The target is the DNA polymerase beta subunit from bacteria.

Target sequence: MPARIQPDKQRLNDFCRRYHIRRLAVSGSIVRGDFRPESDVDVLIEFDPDHRPGMVGLQEIEEGLSGFYDGHRIDLLNPKYLNPRLRDRLLRDAEVVFAER

Starting nanobody, numbered sequentially along the chain: QVQLQESGGGLVQAGGSLRLTCALSERPGFLKALGWFRQPPGKEREFVASLRLRDGSTHYTDSVKGRFTISRDNAENTLYLQMNSLKTEDTAVYYCAASFTKSLVNEEFYDYWGQGTQVTVSS

Structure prediction before any mutation:
């Protein structure tokens, strides 16, 4: 099984707070254990209420998160936009890596 | 919330052309794909065409290849379907749809749908 990538918790927390991220979870192959060197990291991201990042902000988030995950491409998914059945399935299987208190 | 509104449907003779337009209420940063589906009379809704936003690549069902072109206008938040050489079997309600996941073809992964526009092709 491939090794699980574990980002620096304090640096990830600081990153999430800077970008107004309330909750961040990883999903897909990185959680299932079939993660490969060419795999994207699927990231479920929720922002603070009323925060609406622009396209530049989202690019910065993708690039920054890529740095936490060994340079893998980040595929950002916002549960707010997913149909309920898909959202529930993805959230059930995801591992939370940051949540605001 | 993303809202989609189709327009441009109507009655056309076989061999003719129509251009369908889908207006999106906003340009969501999490949008992954846009697509067109159709529901022929008495049949299940089927995939027609899709466009991946990351790289602009397109995919078409076999029966429309070479006749239909999917495209978008980034500045106007608008998706198009240019339909040429129309046939009576193209008669259907056409839907635009938006996906916030990776899937391009499978309709279960499209999260938002328009209300549909009727295209009727007579011979």
């Amino acid at each position: 099984m491939p090794a699980r990538i574990q980002p620096d918790k304090q640096r990830l927390n600081d990153f999430c707070r800077r970008y107004h991220i309330r909750r961040l979870a990883v999903s897909g192959s990185i959680v299932r254990g079939d993660f490969r060197p060419e795999s994207d990291v699927d990231v479920l991201i929720e922002f603070d209420p009323d925060h609406r990042p622009g396209m530049v902000g989202l690019q910065e988030i993708e690039e920054g998160l890529s740095g936490f995950y060994d340079g893998h491409r980040i595929d950002l998914l916002n549960p707010k936009y997913l149909n309920p059945r898909l959202r529930d399935r993805l959230l059930r299987d995801a591992e939370v890596v940051f949540a605001e208190r | 919330q993303v809202q989609l509104q189709e327009s441009g449907g109507g009655l056309v003779q076989a061999g003719g052309s129509l251009r369908l337009t889908c207006a999106l209420s906003e340009r969501p940063g999490f949008l992954k794909a846009l697509g067109w589906f159709r529901q022929p009379p008495g049949k299940e809704r089927e995939f027609v065409a899709s466009l991946r936003l990351r790289d602009g690549s397109t995919h078409y069902t076999d029966s429309v290849k070479g006749r239909f072109t999917i495209s978008r206008d980034n500045a106007e938040n608008t998706l198009y379907l240019q339909m040429n050489s129309l046939k009576t079997e193209d008669t259907a309600v056409y839907y635009c749809a938006a996906s916030f996941t990776k899937s391009l073809v499978n309709e279960e992964f499209y999260d938002y749908w328009g209300q549909g526009t009727q295209v009727t092709v007579s011979s």

All structures and effects on binding described here are computed predictions, not measurements.

## Variant 1: T101H+D111Y

Both swaps lie in the binder's CDR3 loop. Thr101 rests against target Leu86, while Asp111 touches target Leu82 and hydrogen-bonds to the backbone and side chain of Asn83. Predicted binding is about the same, so the starting design remains the incumbent, the best design so far.

His101 keeps the Leu86 contact, and Tyr111 lies against target Leu82, Asn83 and Pro84. The ring's packing may offset the lost hydrogen bonds.

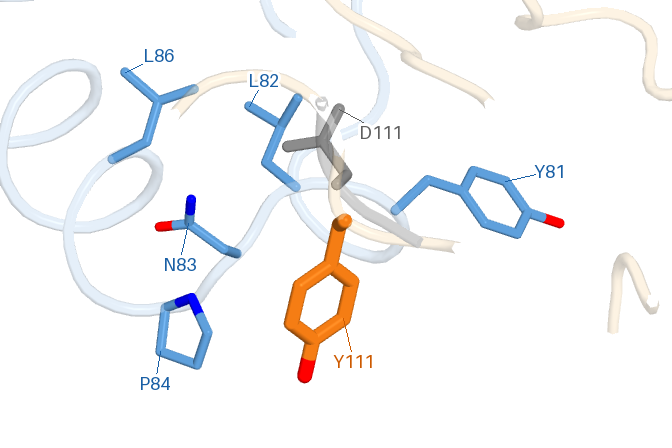
D111Y beside target Leu82, Asn83 and Pro84, with the old side chain gray, the new one orange and target residues blue. Dashes in these pictures mark polar contacts in a single prediction; the text follows the consensus of the predictions, so the two can differ.

## Variant 2: F30W+S99N

Binder Phe30, in CDR1, occupies a largely hydrophobic patch formed by target Ile45, Phe47, Leu58, Leu76, Leu77, Asn78 and Tyr81. Ser99, in CDR3, has no steady partner. The pair is predicted to weaken binding and is dropped.

The variant cannot be placed reliably on the target, so its contacts are unknown. Either the larger ring or a disturbance of CDR3 could be responsible.

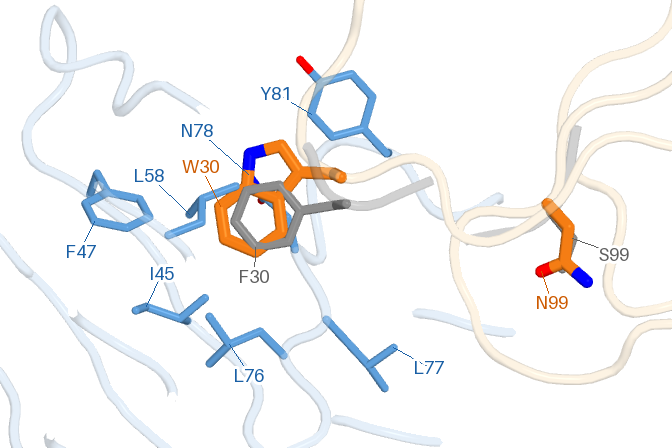
F30W+S99N with target Ile45, Phe47, Leu58 and Tyr81.

## Variant 3: K102R+E108I

In CDR3, Lys102 forms salt bridges with target Asp40, Asp42 and Asp75, and the backbone of Glu108 hydrogen-bonds to target Asn83. This variant is a poorer predicted binder than the incumbent, which stays.

No dependable binding geometry emerges. Arginine keeps the charge but changes its shape, while the branched isoleucine removes a charge and may strain the loop.

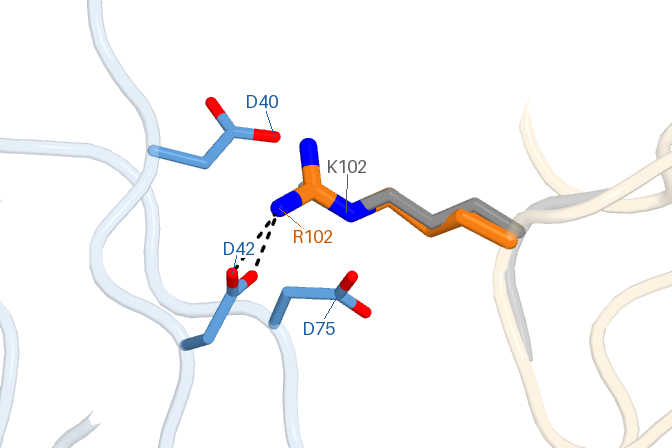
K102R near target Asp40, Asp42 and Asp75.

## Variant 4: F100H+D111G

Binder Phe100, in CDR3, leans on target Tyr81, and Asp111 holds target Leu82 and Asn83. Swapping both is predicted to destabilize the complex greatly, and neither swap is kept.

The new contacts are uncertain. Histidine is more polar than phenylalanine, and glycine removes a side chain while loosening the backbone, so neighboring points of attachment may be failing together.

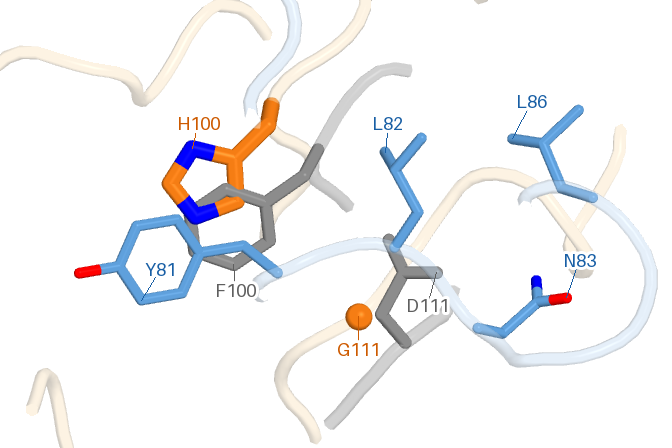
F100H+D111G with target Tyr81, Leu82 and Asn83.

## Variant 5: F30Q+F100N

Amides replace two binder rings: Phe30 in the target's hydrophobic patch and Phe100 against target Tyr81. The result is a far poorer predicted binder, and the incumbent stands.

There is no trustworthy structure to inspect. Burying an amide without hydrogen-bond partners is costly, which could explain the loss, though the share of each swap is unknown.

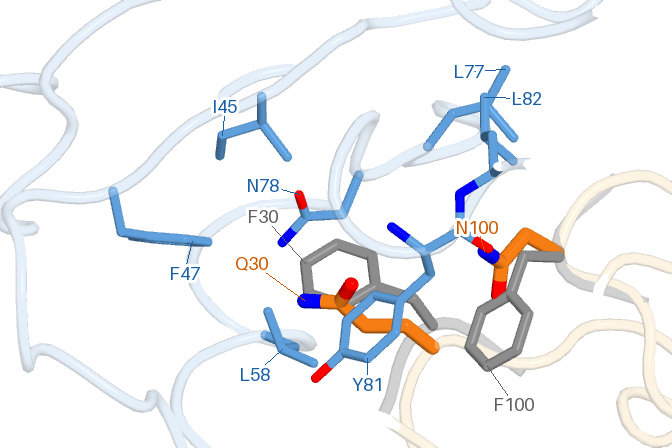
F30Q+F100N laid onto the incumbent's pose, with target Ile45, Phe47, Leu58 and Tyr81.

## Variant 6: G29A+K32Y

In CDR1, Gly29 grazes target Leu58, and Lys32 forms a salt bridge with target Asp75 and a hydrogen bond to the Leu76 backbone. These swaps are predicted to impair binding and are discarded.

The variant's placement is unresolved. Tyrosine cannot replace lysine's charge pairing, a plausible cost, but the added methyl at position 29 may also matter.

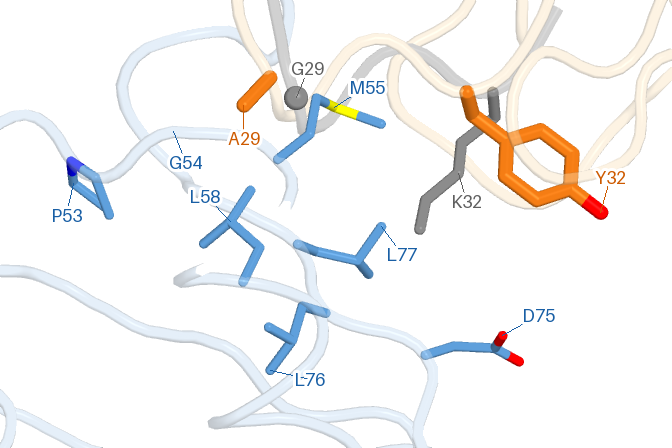
G29A+K32Y with target Met55, Leu58, Asp75 and Leu76.

## Variant 7: E108D+Y112F

One CDR3 swap shortens Glu108, whose backbone bonds to target Asn83. The other takes the hydroxyl from Tyr112, which touches target Tyr81. Together they are predicted to weaken binding, leaving the incumbent in place.

Without a reliable pose, contacts offer no explanation. Chemically conservative swaps need not be neutral.

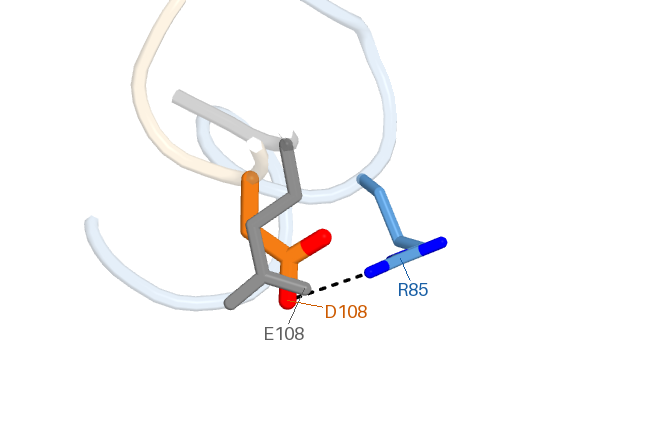
E108D with target Arg85.

## Variant 8: S103R

Binder Ser103, in CDR3, has no lasting contact with the target. Arginine here is predicted to strengthen binding greatly, and the variant becomes the incumbent.

Arg103 forms salt bridges with target Asp42 and Asp75, probably because its long, positive side chain can span both carboxylates. Other contacts rearrange: binder Lys102 leaves Asp42 and pairs with target Glu62, and binder Thr101 moves from target Leu86 to Leu77. In CDR2, Arg54 escapes the like charge of target Arg73, touches Gln59 and also pairs with Glu62. The benefit may therefore extend well beyond the swapped residue.

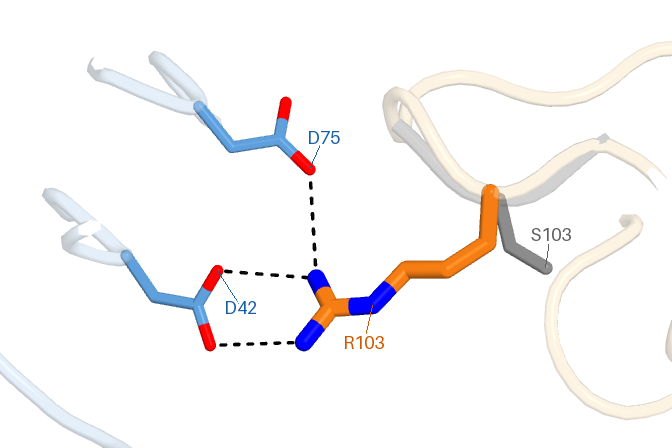
S103R with target Asp42 and Asp75, the old binder laid onto the new pose.

## Variant 9: K102R+R103S

These swaps move the binder's arginine back one position. In the incumbent, Lys102 engages target Glu62, Ile74 and Asp75, while Arg103 bridges Asp42 and Asp75. The variant is a poorer predicted binder and is set aside.

The pose shifts. Arg102 pairs with target Asp40, Asp42 and Asp75, and Ser103 only brushes the target. Binder Arg54 loses Gln59 and Glu62 and again sits near target Arg73. Reaching the aspartates from position 102 seems a poor substitute for engaging both them and Glu62.

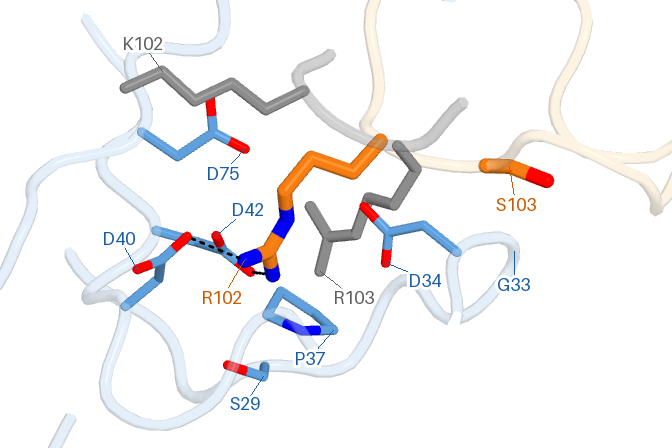
K102R+R103S with target Pro37, Asp40, Asp42 and Asp75.

## Variant 10: R103E+Y112A

Binder Arg103, paired with target Asp42 and Asp75, has its charge reversed, and Tyr112 loses the ring that meets target Tyr81. The combination is predicted to impair binding severely and is rejected.

Neither new residue holds a steady contact, and binder Lys102 trades target Glu62 for Asp40. Repulsion between Glu103 and the aspartates is a likely contributor, although Y112A is not tested separately.

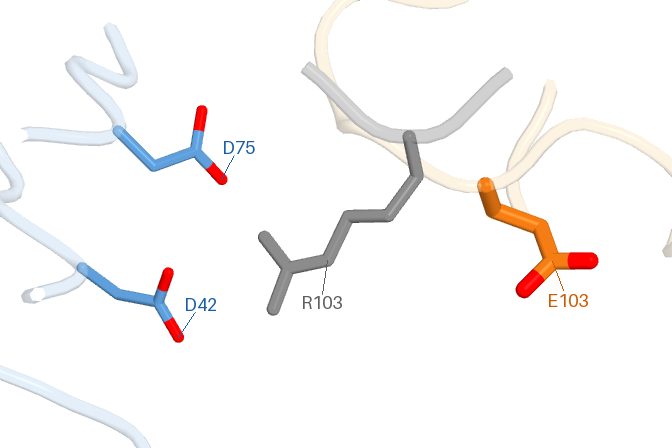
R103E with target Asp42 and Asp75.

## Variant 11: P28N

Pro28, in the binder's CDR1, lies against target Tyr81. Asparagine leaves predicted binding essentially unchanged, so the incumbent stays.

Asn28 also touches Tyr81, while binder Arg54 loses its contact with target Gln59. Proline's rigidity appears dispensable here.

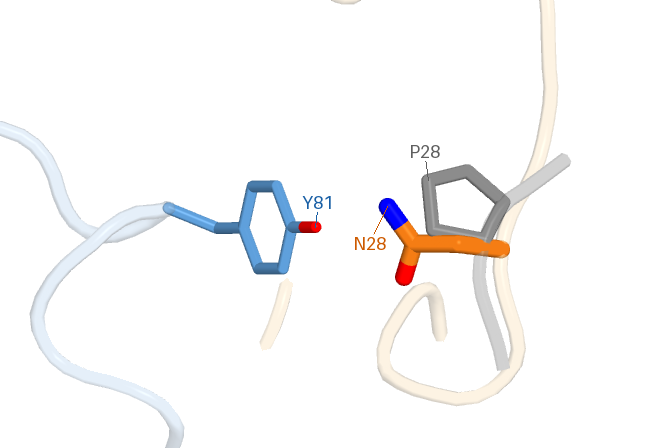
P28N beside target Tyr81.

## Variant 12: P28N+F30W

The swap at binder Pro28, next to target Tyr81, returns along with a larger ring for Phe30 in the hydrophobic patch. This pair is predicted to improve binding, and both swaps join Arg103 in the incumbent.

Asn28 keeps Tyr81, binder Tyr112 loses it, and Trp30 touches the same target residues as phenylalanine did. Since P28N alone makes little difference, the gain points to tryptophan, which may fill the patch more completely. Variant 2 also carries F30W, but with S99N and without Asn28 or Arg103, so context seems to matter.

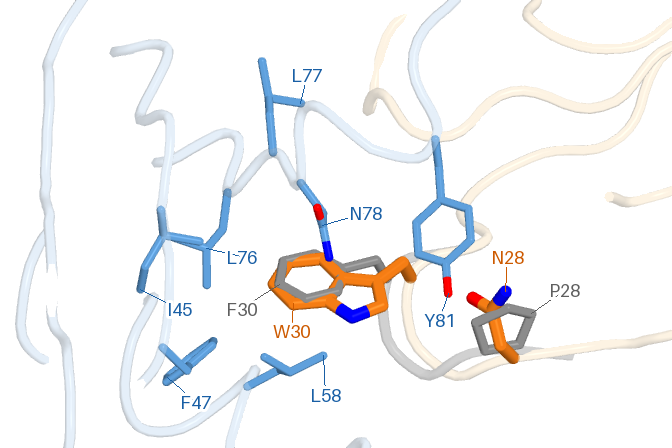
P28N+F30W with target Ile45, Phe47, Leu58 and Tyr81.

## Variant 13: K102L

Binder Lys102 pairs with target Glu62, lies against Arg73 and Asp75, and hydrogen-bonds to the Ile74 backbone. Its own backbone bonds to Asp75. Leucine is predicted to destabilize the complex greatly, so lysine stays.

Leu102 preserves the packing and the bond to Asp75, but the salt bridge and the Ile74 bond vanish. Binder Tyr110 also loses its backbone bond to target Asn83. The charged tip thus appears to supply much of lysine's value, despite the positive Arg73 nearby.

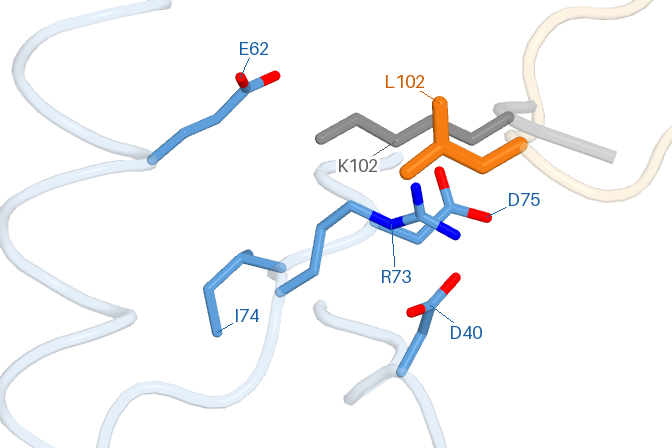
K102L with target Glu62, Arg73, Ile74 and Asp75.

## Variant 14: W30F+F109Y

Binder Trp30, in the hydrophobic patch, reverts to phenylalanine, and Phe109 in CDR3, which rests on target Leu86, gains a hydroxyl. The result is a poorer predicted binder and is not carried forward.

Both positions keep their partners, so the contacts alone do not explain the drop. A smaller ring filling the patch less well would agree with variant 12, but Tyr109 may contribute.

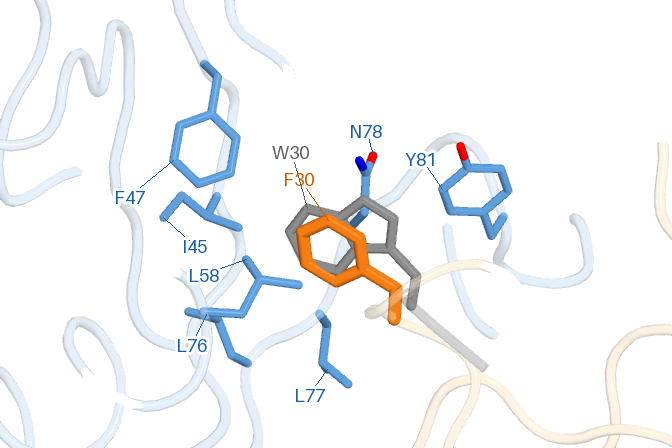
W30F among target Ile45, Phe47, Leu58 and Leu76.

## Variant 15: G29P+L31M

In CDR1, Gly29 makes only glancing contact with target Met55 and Leu58, and Leu31 has no steady target partner. The swaps are predicted to stabilize the complex, and both enter the incumbent.

Pro29 settles against Met55, Met31 still lacks a steady contact, and binder Arg54 regains target Gln59. Proline may add nonpolar surface while stiffening the loop, though an indirect effect of methionine cannot be excluded.

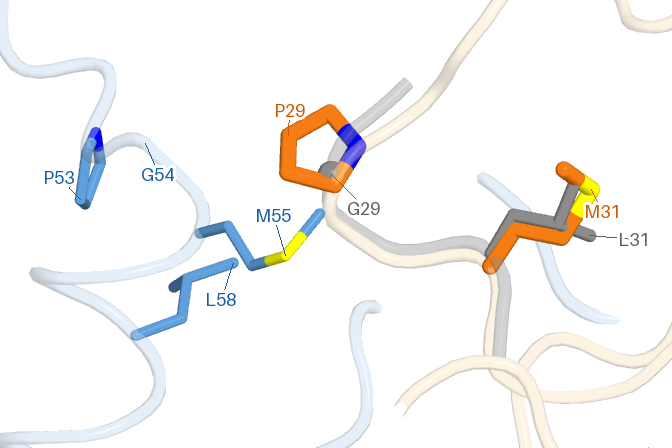
G29P+L31M with target Pro53, Gly54, Met55 and Leu58.

## Variant 16: F109D

A small acidic side chain replaces binder Phe109, the ring against target Leu86. This swap is predicted to weaken binding, and phenylalanine is retained.

Asp109 makes no lasting contact, even with target Arg89 in the vicinity. Loss of the nonpolar contact with leucine is the likely cost.

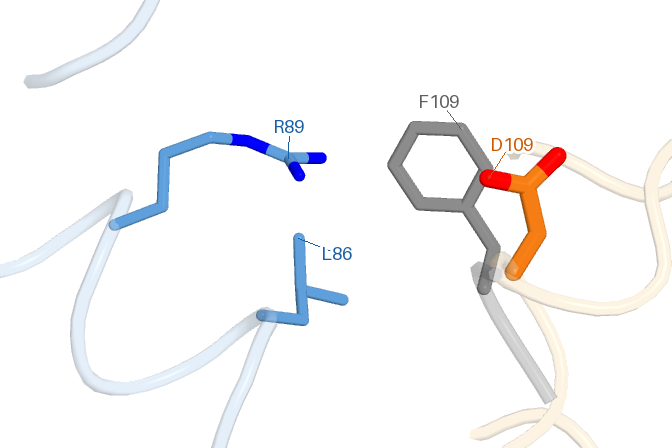
F109D with target Leu86 and Arg89.

## Variant 17: K102L+F109D

Two CDR3 swaps are now combined, at Lys102, the partner of target Glu62, and Phe109, the partner of target Leu86. The variant is a far poorer predicted binder, and the incumbent holds.

Leu102 again lacks the bonds to target Glu62 and Ile74, and Asp109 is disengaged. Binder Glu108 also loses a salt bridge to target Arg89, and binder Tyr110 its bond to Asn83, suggesting a wider loosening of the loop.

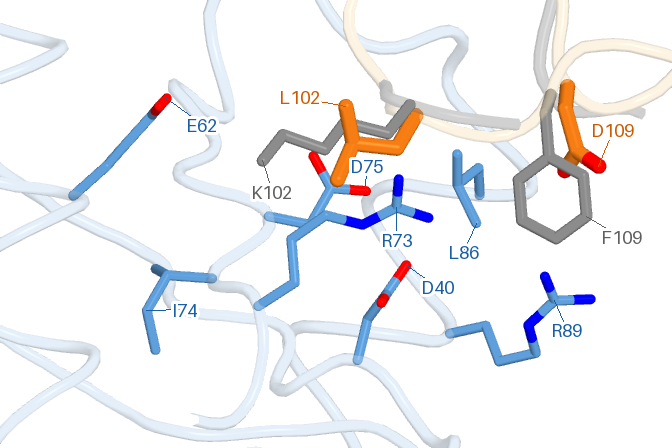
K102L+F109D with target Glu62, Asp75, Leu86 and Arg89.

## Variant 18: Y110N+D111Y

Both CDR3 residues hydrogen-bond to target Asn83, Tyr110 through its backbone, and Asp111 also touches target Leu82. Replacing them is predicted to impair binding greatly, so neither swap is adopted.

The new residues only skim the target, and those hydrogen bonds disappear. Binder Tyr112 regains target Tyr81, but binder Arg103 loses its bridge to Asp75. Tyr111 lacks the packing it has in variant 1, which may be why it is tolerated there; Y110N or the changed background could account for the difference.

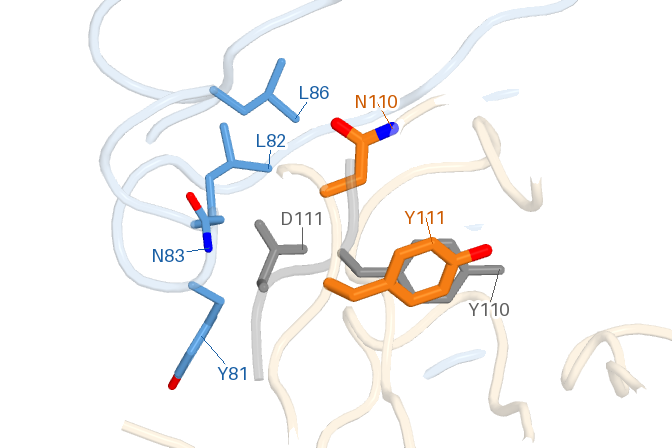
Y110N+D111Y with target Tyr81, Leu82, Asn83 and Leu86.

## The resulting design

The best design overall carries P28N+G29P+F30W+L31M+S103R and is a far better predicted binder than the starting nanobody.

Its sequence: QVQLQESGGGLVQAGGSLRLTCALSERNPWMKALGWFRQPPGKEREFVASLRLRDGSTHYTDSVKGRFTISRDNAENTLYLQMNSLKTEDTAVYYCAASFTKRLVNEEFYDYWGQGTQVTVSS

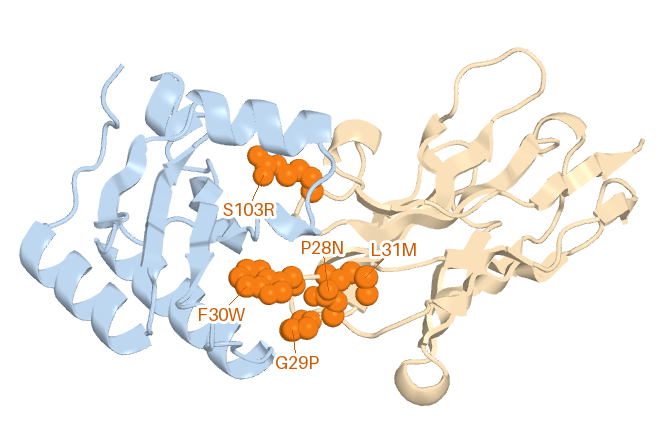
The whole final complex, target pale blue and binder pale orange, with side chains that differ from the start as orange spheres.

## What the predictions favor

The predictions most clearly favor positive side chains facing the target's acidic residues: binder Arg103 for Asp42 and Asp75, and Lys102 for Glu62. Binder Lys32 and Arg54 add salt bridges to this network, though neither is tested alone.

Nonpolar contacts complement the charges. Tryptophan at binder position 30 appears to suit the patch around target Phe47 and Leu58, and Phe109 covers target Leu86. Binder Phe100 against Tyr81 and Pro29 against Met55 fit this pattern, on evidence from paired swaps only. The favored design also keeps hydrogen bonds to target Asn83 from binder Asp111 and the backbones of Glu108 and Tyr110.

The predictions disfavor an uncharged leucine at binder position 102 and an acid at 109. Paired swaps further argue against an acid at 103, polar replacements for the rings at 30 and 100, and giving up the Asn83 hydrogen bonds without packing to compensate.